# Side-chain replacements in a nanobody against an IrrE N-terminal-like protein

The target was an IrrE N-terminal-like domain-containing protein from Leptotrichiaceae, possibly a single domain of it. The site comprised two helical stretches, a strand and neighbouring loops, and the binder was a nanobody (VHH).

Target sequence: MNIKEIVDEIVDTCRTNDPITIARKYNINVFYRDLGNIKGFFKTINNIKFIAINDNLSEFMEKMVLSHELGHAFLHDDDAIEFKENFINASSLLEKEANIFAAYLLFGYLNEEEDEYFMVDEEEEKIYRYLKGLLK

Starting binder sequence: EVQLVESGGGLVQPGRSLTLSCAASGFSFSSRYMGWYRQAPGKQRELVAAILGDETEYADSVKGRFTISRDNAKNSIYLQMNSLRPEDTALYYCARFSGIQPGSPPSVWGQGTQVTVSS

The two are predicted to dock like this:
Amino acid sequence: MNIKEIVDEIVDTCRTNDPITIARKYNINVFYRDLGNIKGFFKTINNIKFIAINDNLSEFMEKMVLSHELGHAFLHDDDAIEFKENFINASSLLEKEANIFAAYLLFGYLNEEEDEYFMVDEEEEKIYRYLKGLLK
Amino acid sequence: EVQLVESGGGLVQPGRSLTLSCAASGFSFSSRYMGWYRQAPGKQRELVAAILGDETEYADSVKGRFTISRDNAKNSIYLQMNSLRPEDTALYYCARFSGIQPGSPPSVWGQGTQVTVSS
Repeated sequence: MNIKEIVDEIVDTCRTNDPITIARKYNINVFYRDLGNIKGFFKTINNIKFIAINDNLSEFMEKMVLSHELGHAFLHDDDAIEFKENFINASSLLEKEANIFAAYLLFGYLNEEEDEYFMVDEEEEKIYRYLKGLLK
Repeated sequence: EVQLVESGGGLVQPGRSLTLSCAASGFSFSSRYMGWYRQAPGKQRELVAAILGDETEYADSVKGRFTISRDNAKNSIYLQMNSLRPEDTALYYCARFSGIQPGSPPSVWGQGTQVTVSS
């Protein structure tokens, strides 16, 4: 099953593309704390899924990182995975797939007109364009 | 830098209404799980109401009388308190939770606003 089909099924089941609502409906434990330079991580402990989000992120970045970690939660079920650096330079297949998941979840249901995201700097604009570019 | 600032408390007669406000700053507000706690003299602090997105939760003692709401444009949550009773007398605290699940502990507290319901 390709990533788009997986995202379509999740959004249909939840009746939303909001990553917070999706995490709650699938009993994925999301929590916020200071993670230093790590944006977030995904881990499964005793079949319970956990996502940690760094507590110093902008509103835009929180949403992008959570959507990326949801990619791990749905696609890479049995792994412990840290999101260490950058969306744009994803080096592993797992990180590339999580980025594609995030792109479809966040941008696959919006018209190409105005998006509602507020980006605070040029780096966030680059991430936004990169993720949208993963969609055809 | 993270702050929660409550307002709207006061002295009211039984049966009257008050609206509490909590202004948040220093964090990304719209995605965070937020709530109201209260502490009456001699009692432990207890959850009154909580809100995440459109989902709300209430203590049994306030259901039907209190309504929590949020305004993401103003980075604020509110507690509309109707049909106030003397037992609602307490110091009311705004809180931000550390997670998104019911039962998550608060990670940030406001200073509190006093509500006193008395004849």

Numbering is sequential along each chain and follows no antibody scheme. All structures and binding outcomes came from a prediction model; none was measured.

Initially, the binder's CDR1 loop faced acidic target residues D55, E59 and E62. CDR2 lay against the target helix bearing I20 and R24, and CDR3 ran along the target strand containing V30 and Y32. Each step altered the best design so far, termed the parent, and was compared with it.

## Step 1: P to E at position 102

Binder P102, in CDR3, rested against target R24. The model indicated that replacement with glutamate left the interface about as strong, and the parent was retained. E102 only grazed R24 and formed no salt bridge, suggesting that the proline contact was dispensable.

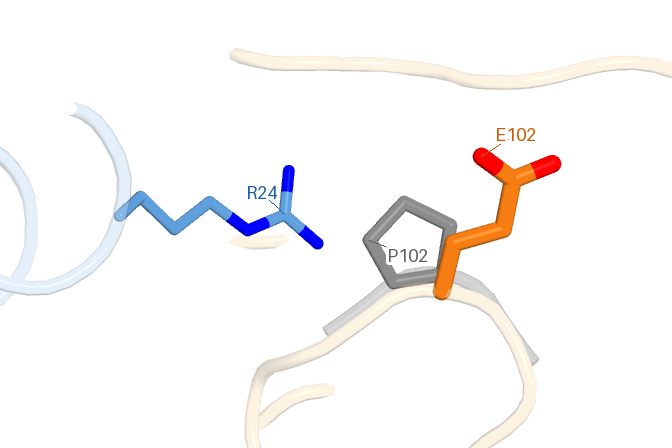
P to E at position 102 near target R24, with the old side chain gray, the new one orange and target residues blue. The close-ups each come from a single predicted structure, whose polar contacts are dashed; a bond that most other predictions lack is treated as absent in the text.

## Step 2: R to M at position 32

In CDR1, R32 lay against target Y32 and formed a salt bridge with target D55. Once methionine was in the sequence, predicted affinity was far lower. No reliable binding arrangement emerged. Methionine is long but neutral, so the positive charge probably mattered beside this acidic surface.

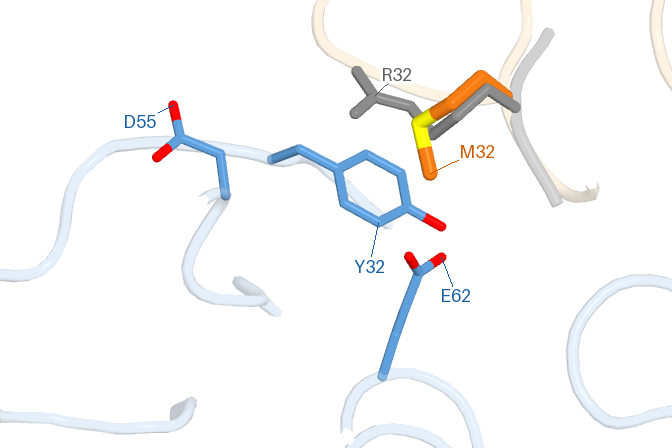
R to M at position 32, with target Y32, D55 and E62.

## Step 3: Q to T at position 101

Q101, in CDR3, hydrogen-bonded to the backbone of target I28 and contacted target N29. The threonine variant's predicted engagement with the target faded sharply. T101 merely brushed target R24. Binder I100 gained packing against R24 but lost its backbone hydrogen bond with target V30, and binder E57 lost its salt bridge to R24. Threonine, shorter and branched near the backbone, may have shifted the loop.

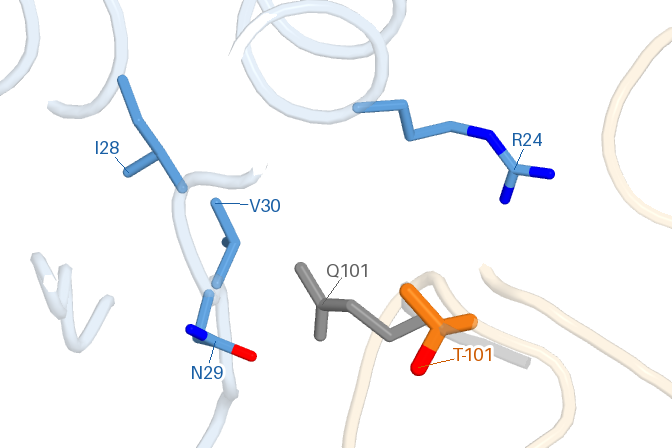
Q to T at position 101, with target R24, I28, N29 and V30.

## Step 4: S to D at position 28, R to N at position 32, Y to L at position 33

Within CDR1, S28 hydrogen-bonded to the backbone of target L57 and E59, R32 engaged target Y32 and D55, and Y33 grazed target R24. In the triple variant, the binder's modelled hold was far weaker, and its placement was uncertain. Adding negative charge while removing positive charge plausibly disfavored the acidic patch, although the replacements were not separated here.

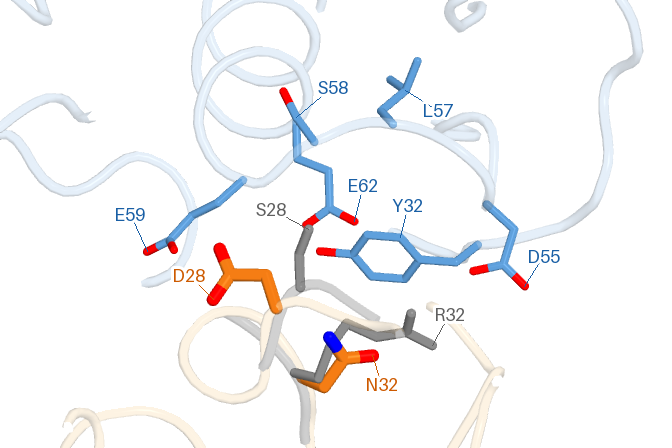
S to D at position 28 and R to N at position 32, overlaid on the parent's pose near target Y32, D55, E59 and E62.

## Step 5: L to Y at position 52

L52, in CDR2, packed against target I20 and R24. According to the model, tyrosine greatly weakened the interface. Y52 retained only the I20 contact, and binder E57 lost its salt bridge to R24, which binder I100 now touched. The larger ring may have disturbed the fit around this arginine.

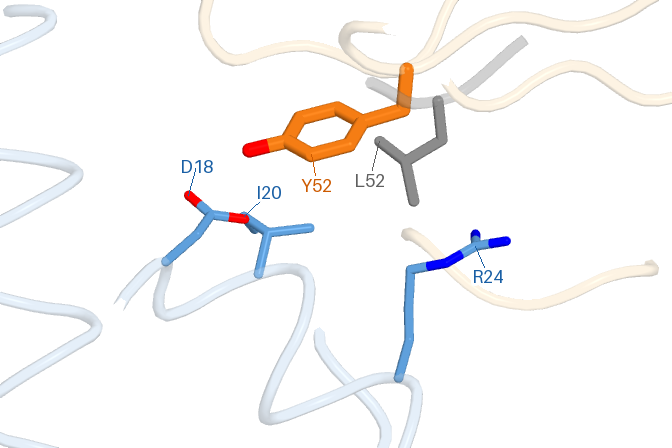
L to Y at position 52, with target D18, I20 and R24.

## Step 6: S to T at position 28, L to F at position 52, P to E at position 105

Binder S28 bonded to the target backbone at L57 and E59, L52 touched target I20 and R24, and P105 in CDR3 had no persistent partner. With these replacements, expected affinity was lower. F52 preserved the leucine's contacts and E105 remained unengaged, but T28 touched E59 without the backbone bonds. Binder S30 also lost its hydrogen bond to target E59, and binder E57 its salt bridge. These polar losses may explain the decline.

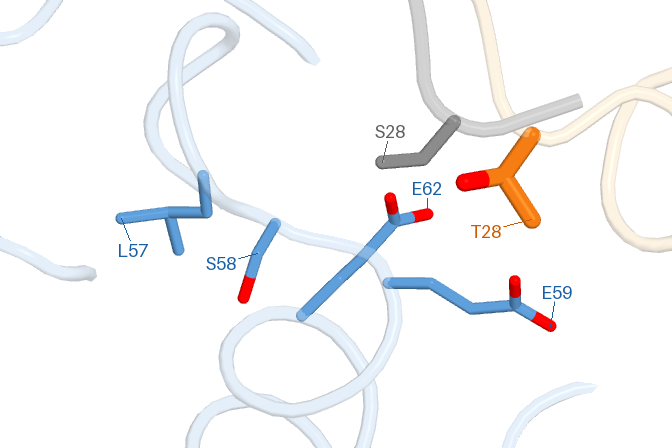
S to T at position 28, with target L57, S58, E59 and E62.

## Step 7: S to T at position 30, R to L at position 96, G to A at position 99

S30 in CDR1 hydrogen-bonded to target E59; in CDR3, R96 paired with target D55 and G99 skimmed target V30 and F31. The variant's computed engagement fell steeply, and no dependable complex was obtained. Lost charge or crowding against the strand could have contributed, but no single cause was isolated.

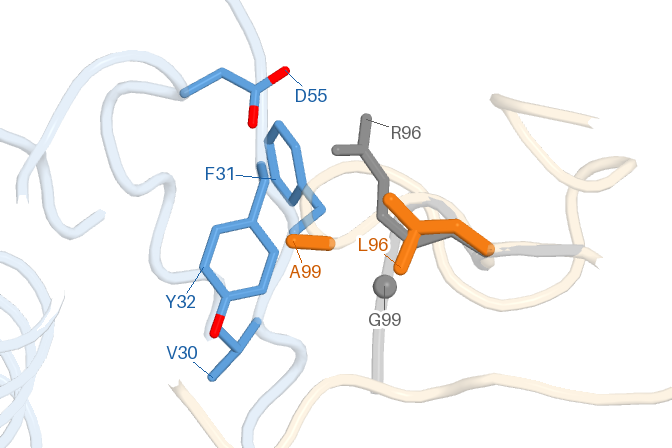
G to A at position 99 and R to L at position 96, overlaid on the parent's pose near target V30, F31, Y32 and D55.

## Step 8: E to L at position 55

Binder E55, in CDR2, formed a salt bridge with target R24. In the leucine variant, the predicted hold was stronger, and this design became the parent.

L55 packed against target T21 and R24. Binder I100 added contacts with target A23 and R24, and the backbone of binder F29 bonded to target E59. Binder S28 lost its bond to the E59 backbone, while binder R32 and R96 lost their salt bridges to target D55. Covering the threonine methyl group and the arginine's hydrocarbon stem apparently outweighed these losses, perhaps because water competes with exposed ion pairs.

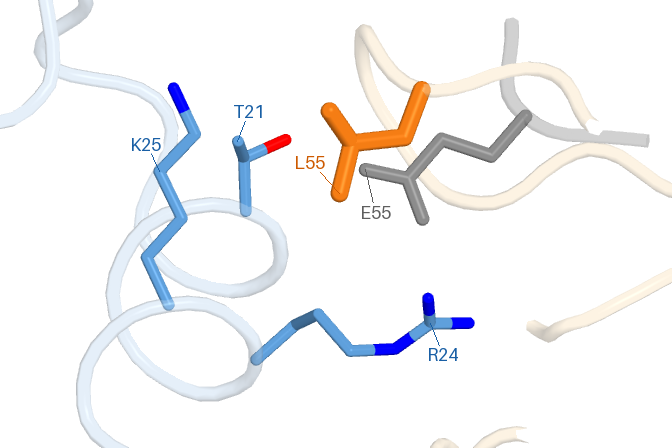
E to L at position 55, with target T21, R24 and K25.

## Step 9: S to Y at position 28, S to D at position 31, Y to V at position 33

In the new parent's CDR1, S28 contacted target L57 and E59, S31 touched target I20, and Y33 hydrogen-bonded to target R24. The model indicated a much weaker interface after these replacements and could not place the binder reliably. Aspartate near target E62, added bulk at position 28 and removal of the Y33 hydroxyl were all possible causes.

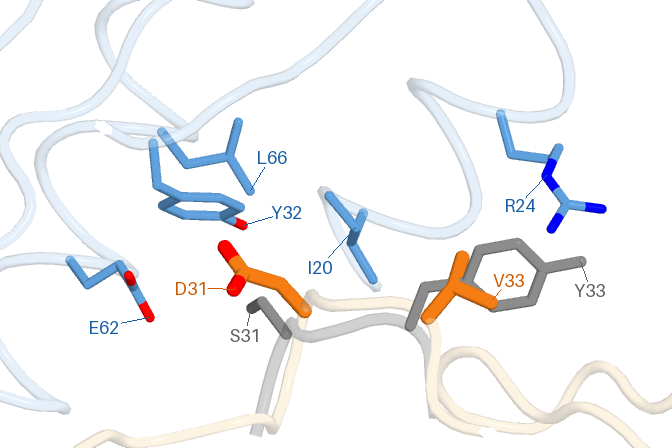
S to D at position 31 and Y to V at position 33, overlaid on the parent's pose near target I20, R24 and E62.

## Step 10: Q to F at position 101

Binder Q101 now made only glancing contact with target A23, R24, N27, I28 and N29. Once phenylalanine was present, predicted affinity was far lower, with no well-defined pose. Together with the threonine result, this suggested a need for a slender polar side chain here, even where its contacts looked slight.

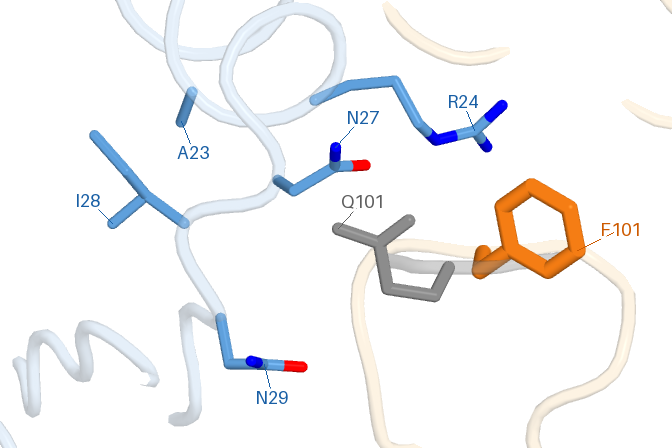
Q to F at position 101, overlaid on the parent's pose near target N27, I28 and N29.

## Step 11: I to R at position 100

I100, in CDR3, sat among target I20, A23, R24 and V30, its backbone hydrogen-bonded to R24. The arginine variant's modelled engagement dropped greatly, leaving its contacts undetermined. A positive charge was probably unsuited to this largely nonpolar recess beside another arginine.

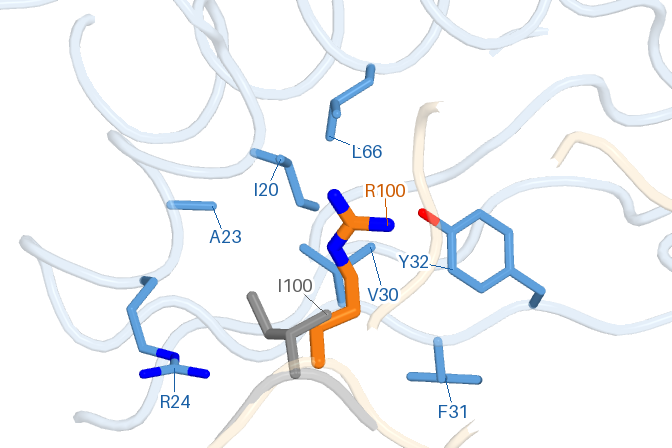
I to R at position 100, overlaid on the parent's pose near target I20, A23, R24 and V30.

## Step 12: S to A at position 28, L to T at position 52, L to W at position 55

Binder S28 bonded to the target L57 backbone, while L52 and L55 together covered target I20, T21 and R24. In this variant, the computed hold was far weaker.

A28 touched target E59 and E62 without the hydrogen bond, T52 lost I20, and W55 kept the leucine's partners. Binder Y33 and E57 lost their polar links to R24, and I100 left target A23. The salt bridges to target D55 returned, as did backbone pairing between binder S98 and target Y32, but these apparently could not compensate.

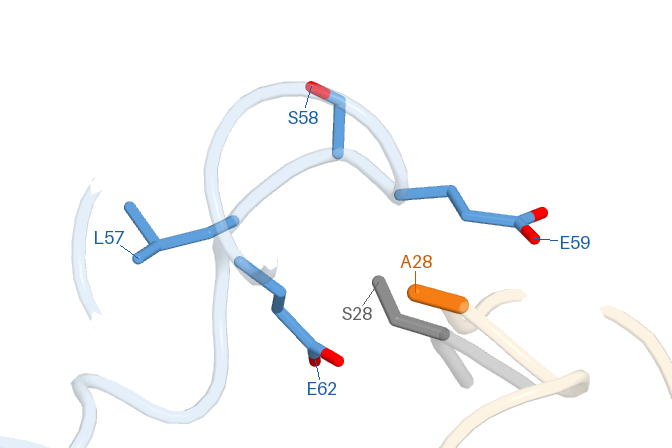
S to A at position 28, with target L57, S58, E59 and E62.

## Step 13: S to D at position 28

Binder S28, bonded to the target L57 backbone and resting on target E59, was replaced alone. The model indicated that aspartate severely weakened the interface, and it yielded no trustworthy arrangement. Repulsion from target E59 and E62 was the likely reason.

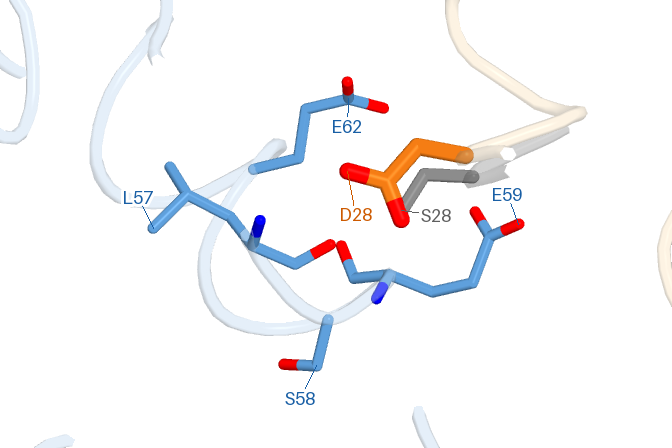
S to D at position 28, overlaid on the parent's pose near target L57, E59 and E62.

## Step 14: G to L at position 53, S to R at position 98, I to F at position 100

G53 in CDR2 lightly touched target D18, I20 and T21; in CDR3, S98 grazed target F31 and I100 occupied the recess between helix and strand. With all three replaced, expected affinity was much lower, and the binder's position was unresolved. Every replacement added bulk, so crowding was plausible, though its source remained unknown.

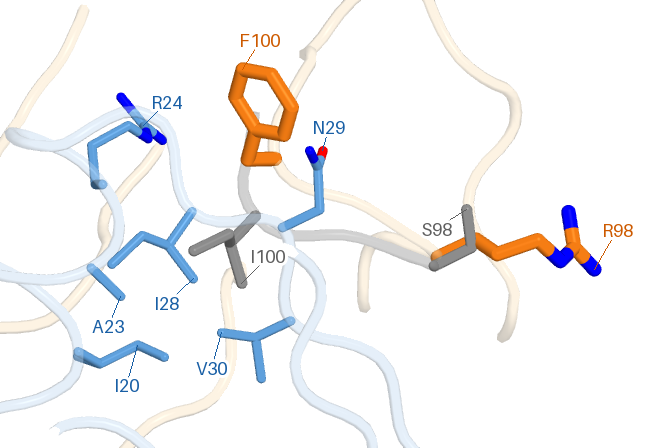
I to F at position 100 and S to R at position 98, overlaid on the parent's pose near target I20, A23, R24 and V30.

## Step 15: S to T at position 28, L to F at position 55, P to T at position 102

Binder S28 contacted target L57 and E59, L55 covered target T21 and R24, and P102 also met R24. The variant's predicted engagement faded sharply. No reliable structure resulted, so contacts could not explain the decline.

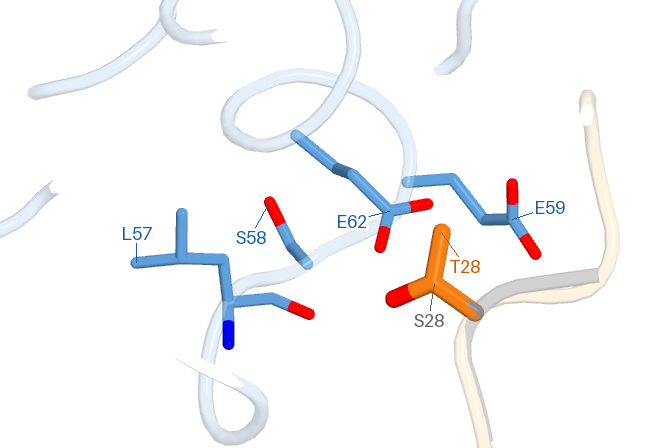
S to T at position 28, overlaid on the parent's pose near target L57, S58, E59 and E62.

## Step 16: S to F at position 28, S to L at position 31, P to E at position 102

Binder S28 bonded to the target L57 backbone and touched target E59, S31 met only target I20, and P102 lay against target R24. In this variant, the modelled hold was stronger, and all three replacements were carried forward.

F28 lay against target S58 and E59. L31 reached target I20, E62, K63 and L66, and its backbone bonded to target Y32, whereas E102 scarcely met R24. Binder R32 gained a salt bridge to target E62 and Q101 regained its bond to target I28, while binder F29 lost its bond to E59. Leucine filling space between the helices offered a plausible explanation, but its contribution was not isolated.

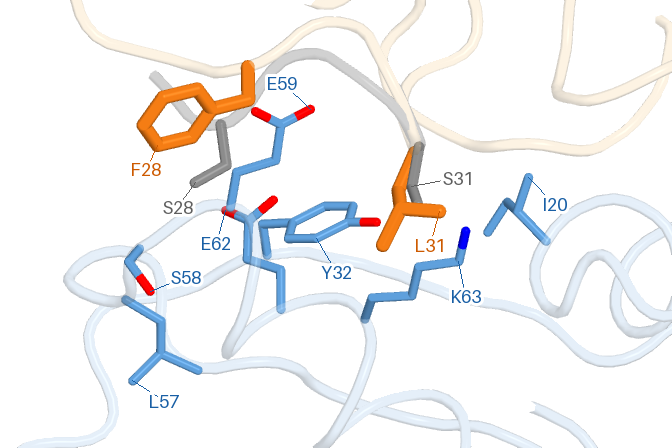
S to L at position 31 and S to F at position 28, with target I20, Y32, S58, E59, E62 and K63.

## Step 17: F to N at position 28

Binder F28 rested on target S58 and E59. According to the model, asparagine left interface strength roughly unchanged, and the parent kept phenylalanine. N28 packed against target E59 and E62 and hydrogen-bonded to E62 and the target L57 backbone. Binder F29 regained its bond to E59 as S30 lost its own, and L31 lost its links to target Y32 and L66. Gains and losses apparently balanced.

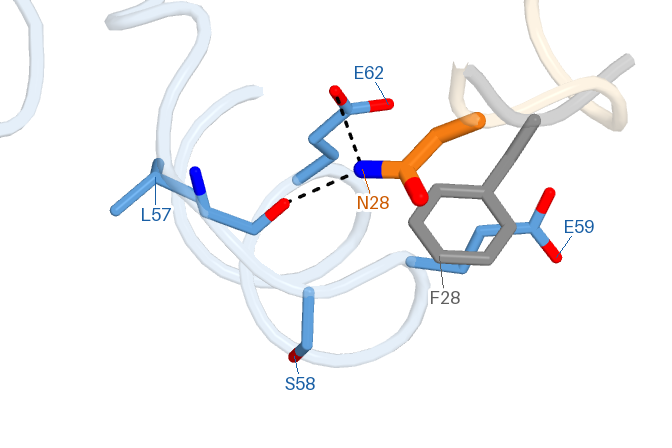
F to N at position 28, with target L57, S58, E59 and E62.

## Step 18: F to T at position 28, L to S at position 31, Y to L at position 33

Binder F28 contacted target S58 and E59, L31 spanned the target helices, and Y33 brushed target R24. Once these replacements were made, predicted affinity was far lower, and no settled pose emerged. Lost leucine packing may have contributed, but earlier parents had accommodated S31, suggesting that the other replacements also mattered.

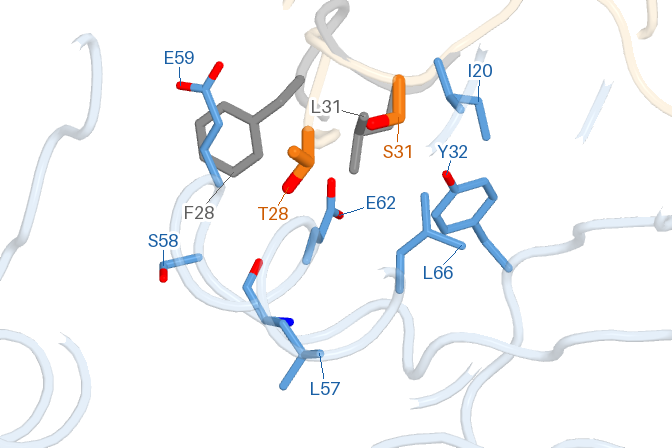
L to S at position 31 and F to T at position 28, overlaid on the parent's pose near target I20, E59, E62 and L66.

## The final design and the target's preferences

The best design came from step 16 and was predicted to bind better than the start, with a confidently modelled interface. It carried S to F at position 28, S to L at position 31, E to L at position 55 and P to E at position 102.

Final binder sequence: EVQLVESGGGLVQPGRSLTLSCAASGFFFSLRYMGWYRQAPGKQRELVAAILGDLTEYADSVKGRFTISRDNAKNSIYLQMNSLRPEDTALYYCARFSGIQEGSPPSVWGQGTQVTVSS

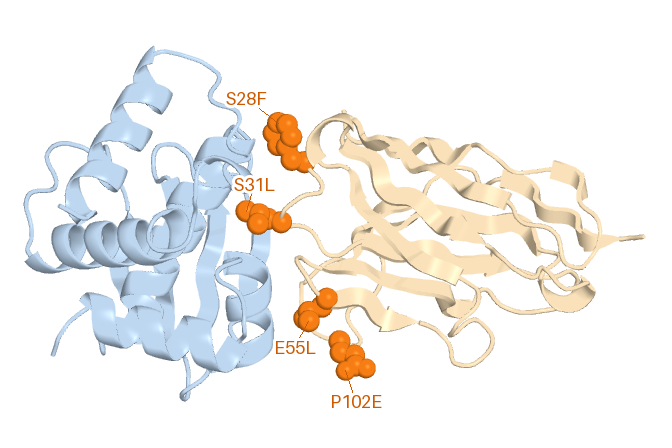
The final complex, with the target pale blue, the binder pale orange and side chains differing from the start as orange spheres.

The predictions favored medium-sized aliphatic side chains around target I20, T21 and R24, supplied by binder L31, L52, L55 and I100. Leucine at position 55 was the only improvement established by a single replacement. Polar contacts surrounded this core: binder R32 paired with target E62, binder E57 with target R24, binder S30 with target E59, and binder Q101 with the target I28 backbone. Binder D54, never varied, bonded to target T16 and T21 despite lying near the like charge of target D18.

Position 28 accepted phenylalanine or asparagine about equally, and position 102 proline or glutamate. The predictions disfavored aspartate at 28, methionine in place of the charged R32, tyrosine at 52, arginine at 100, and threonine or phenylalanine at 101. Replacements of binder Y33, G53 and G99 fared poorly, but only combinations were tested. Overall, the predictions favored close aliphatic packing on the helices, glutamine beside the strand, and a CDR1 that kept its arginine and brought no added negative charge to the acidic patch.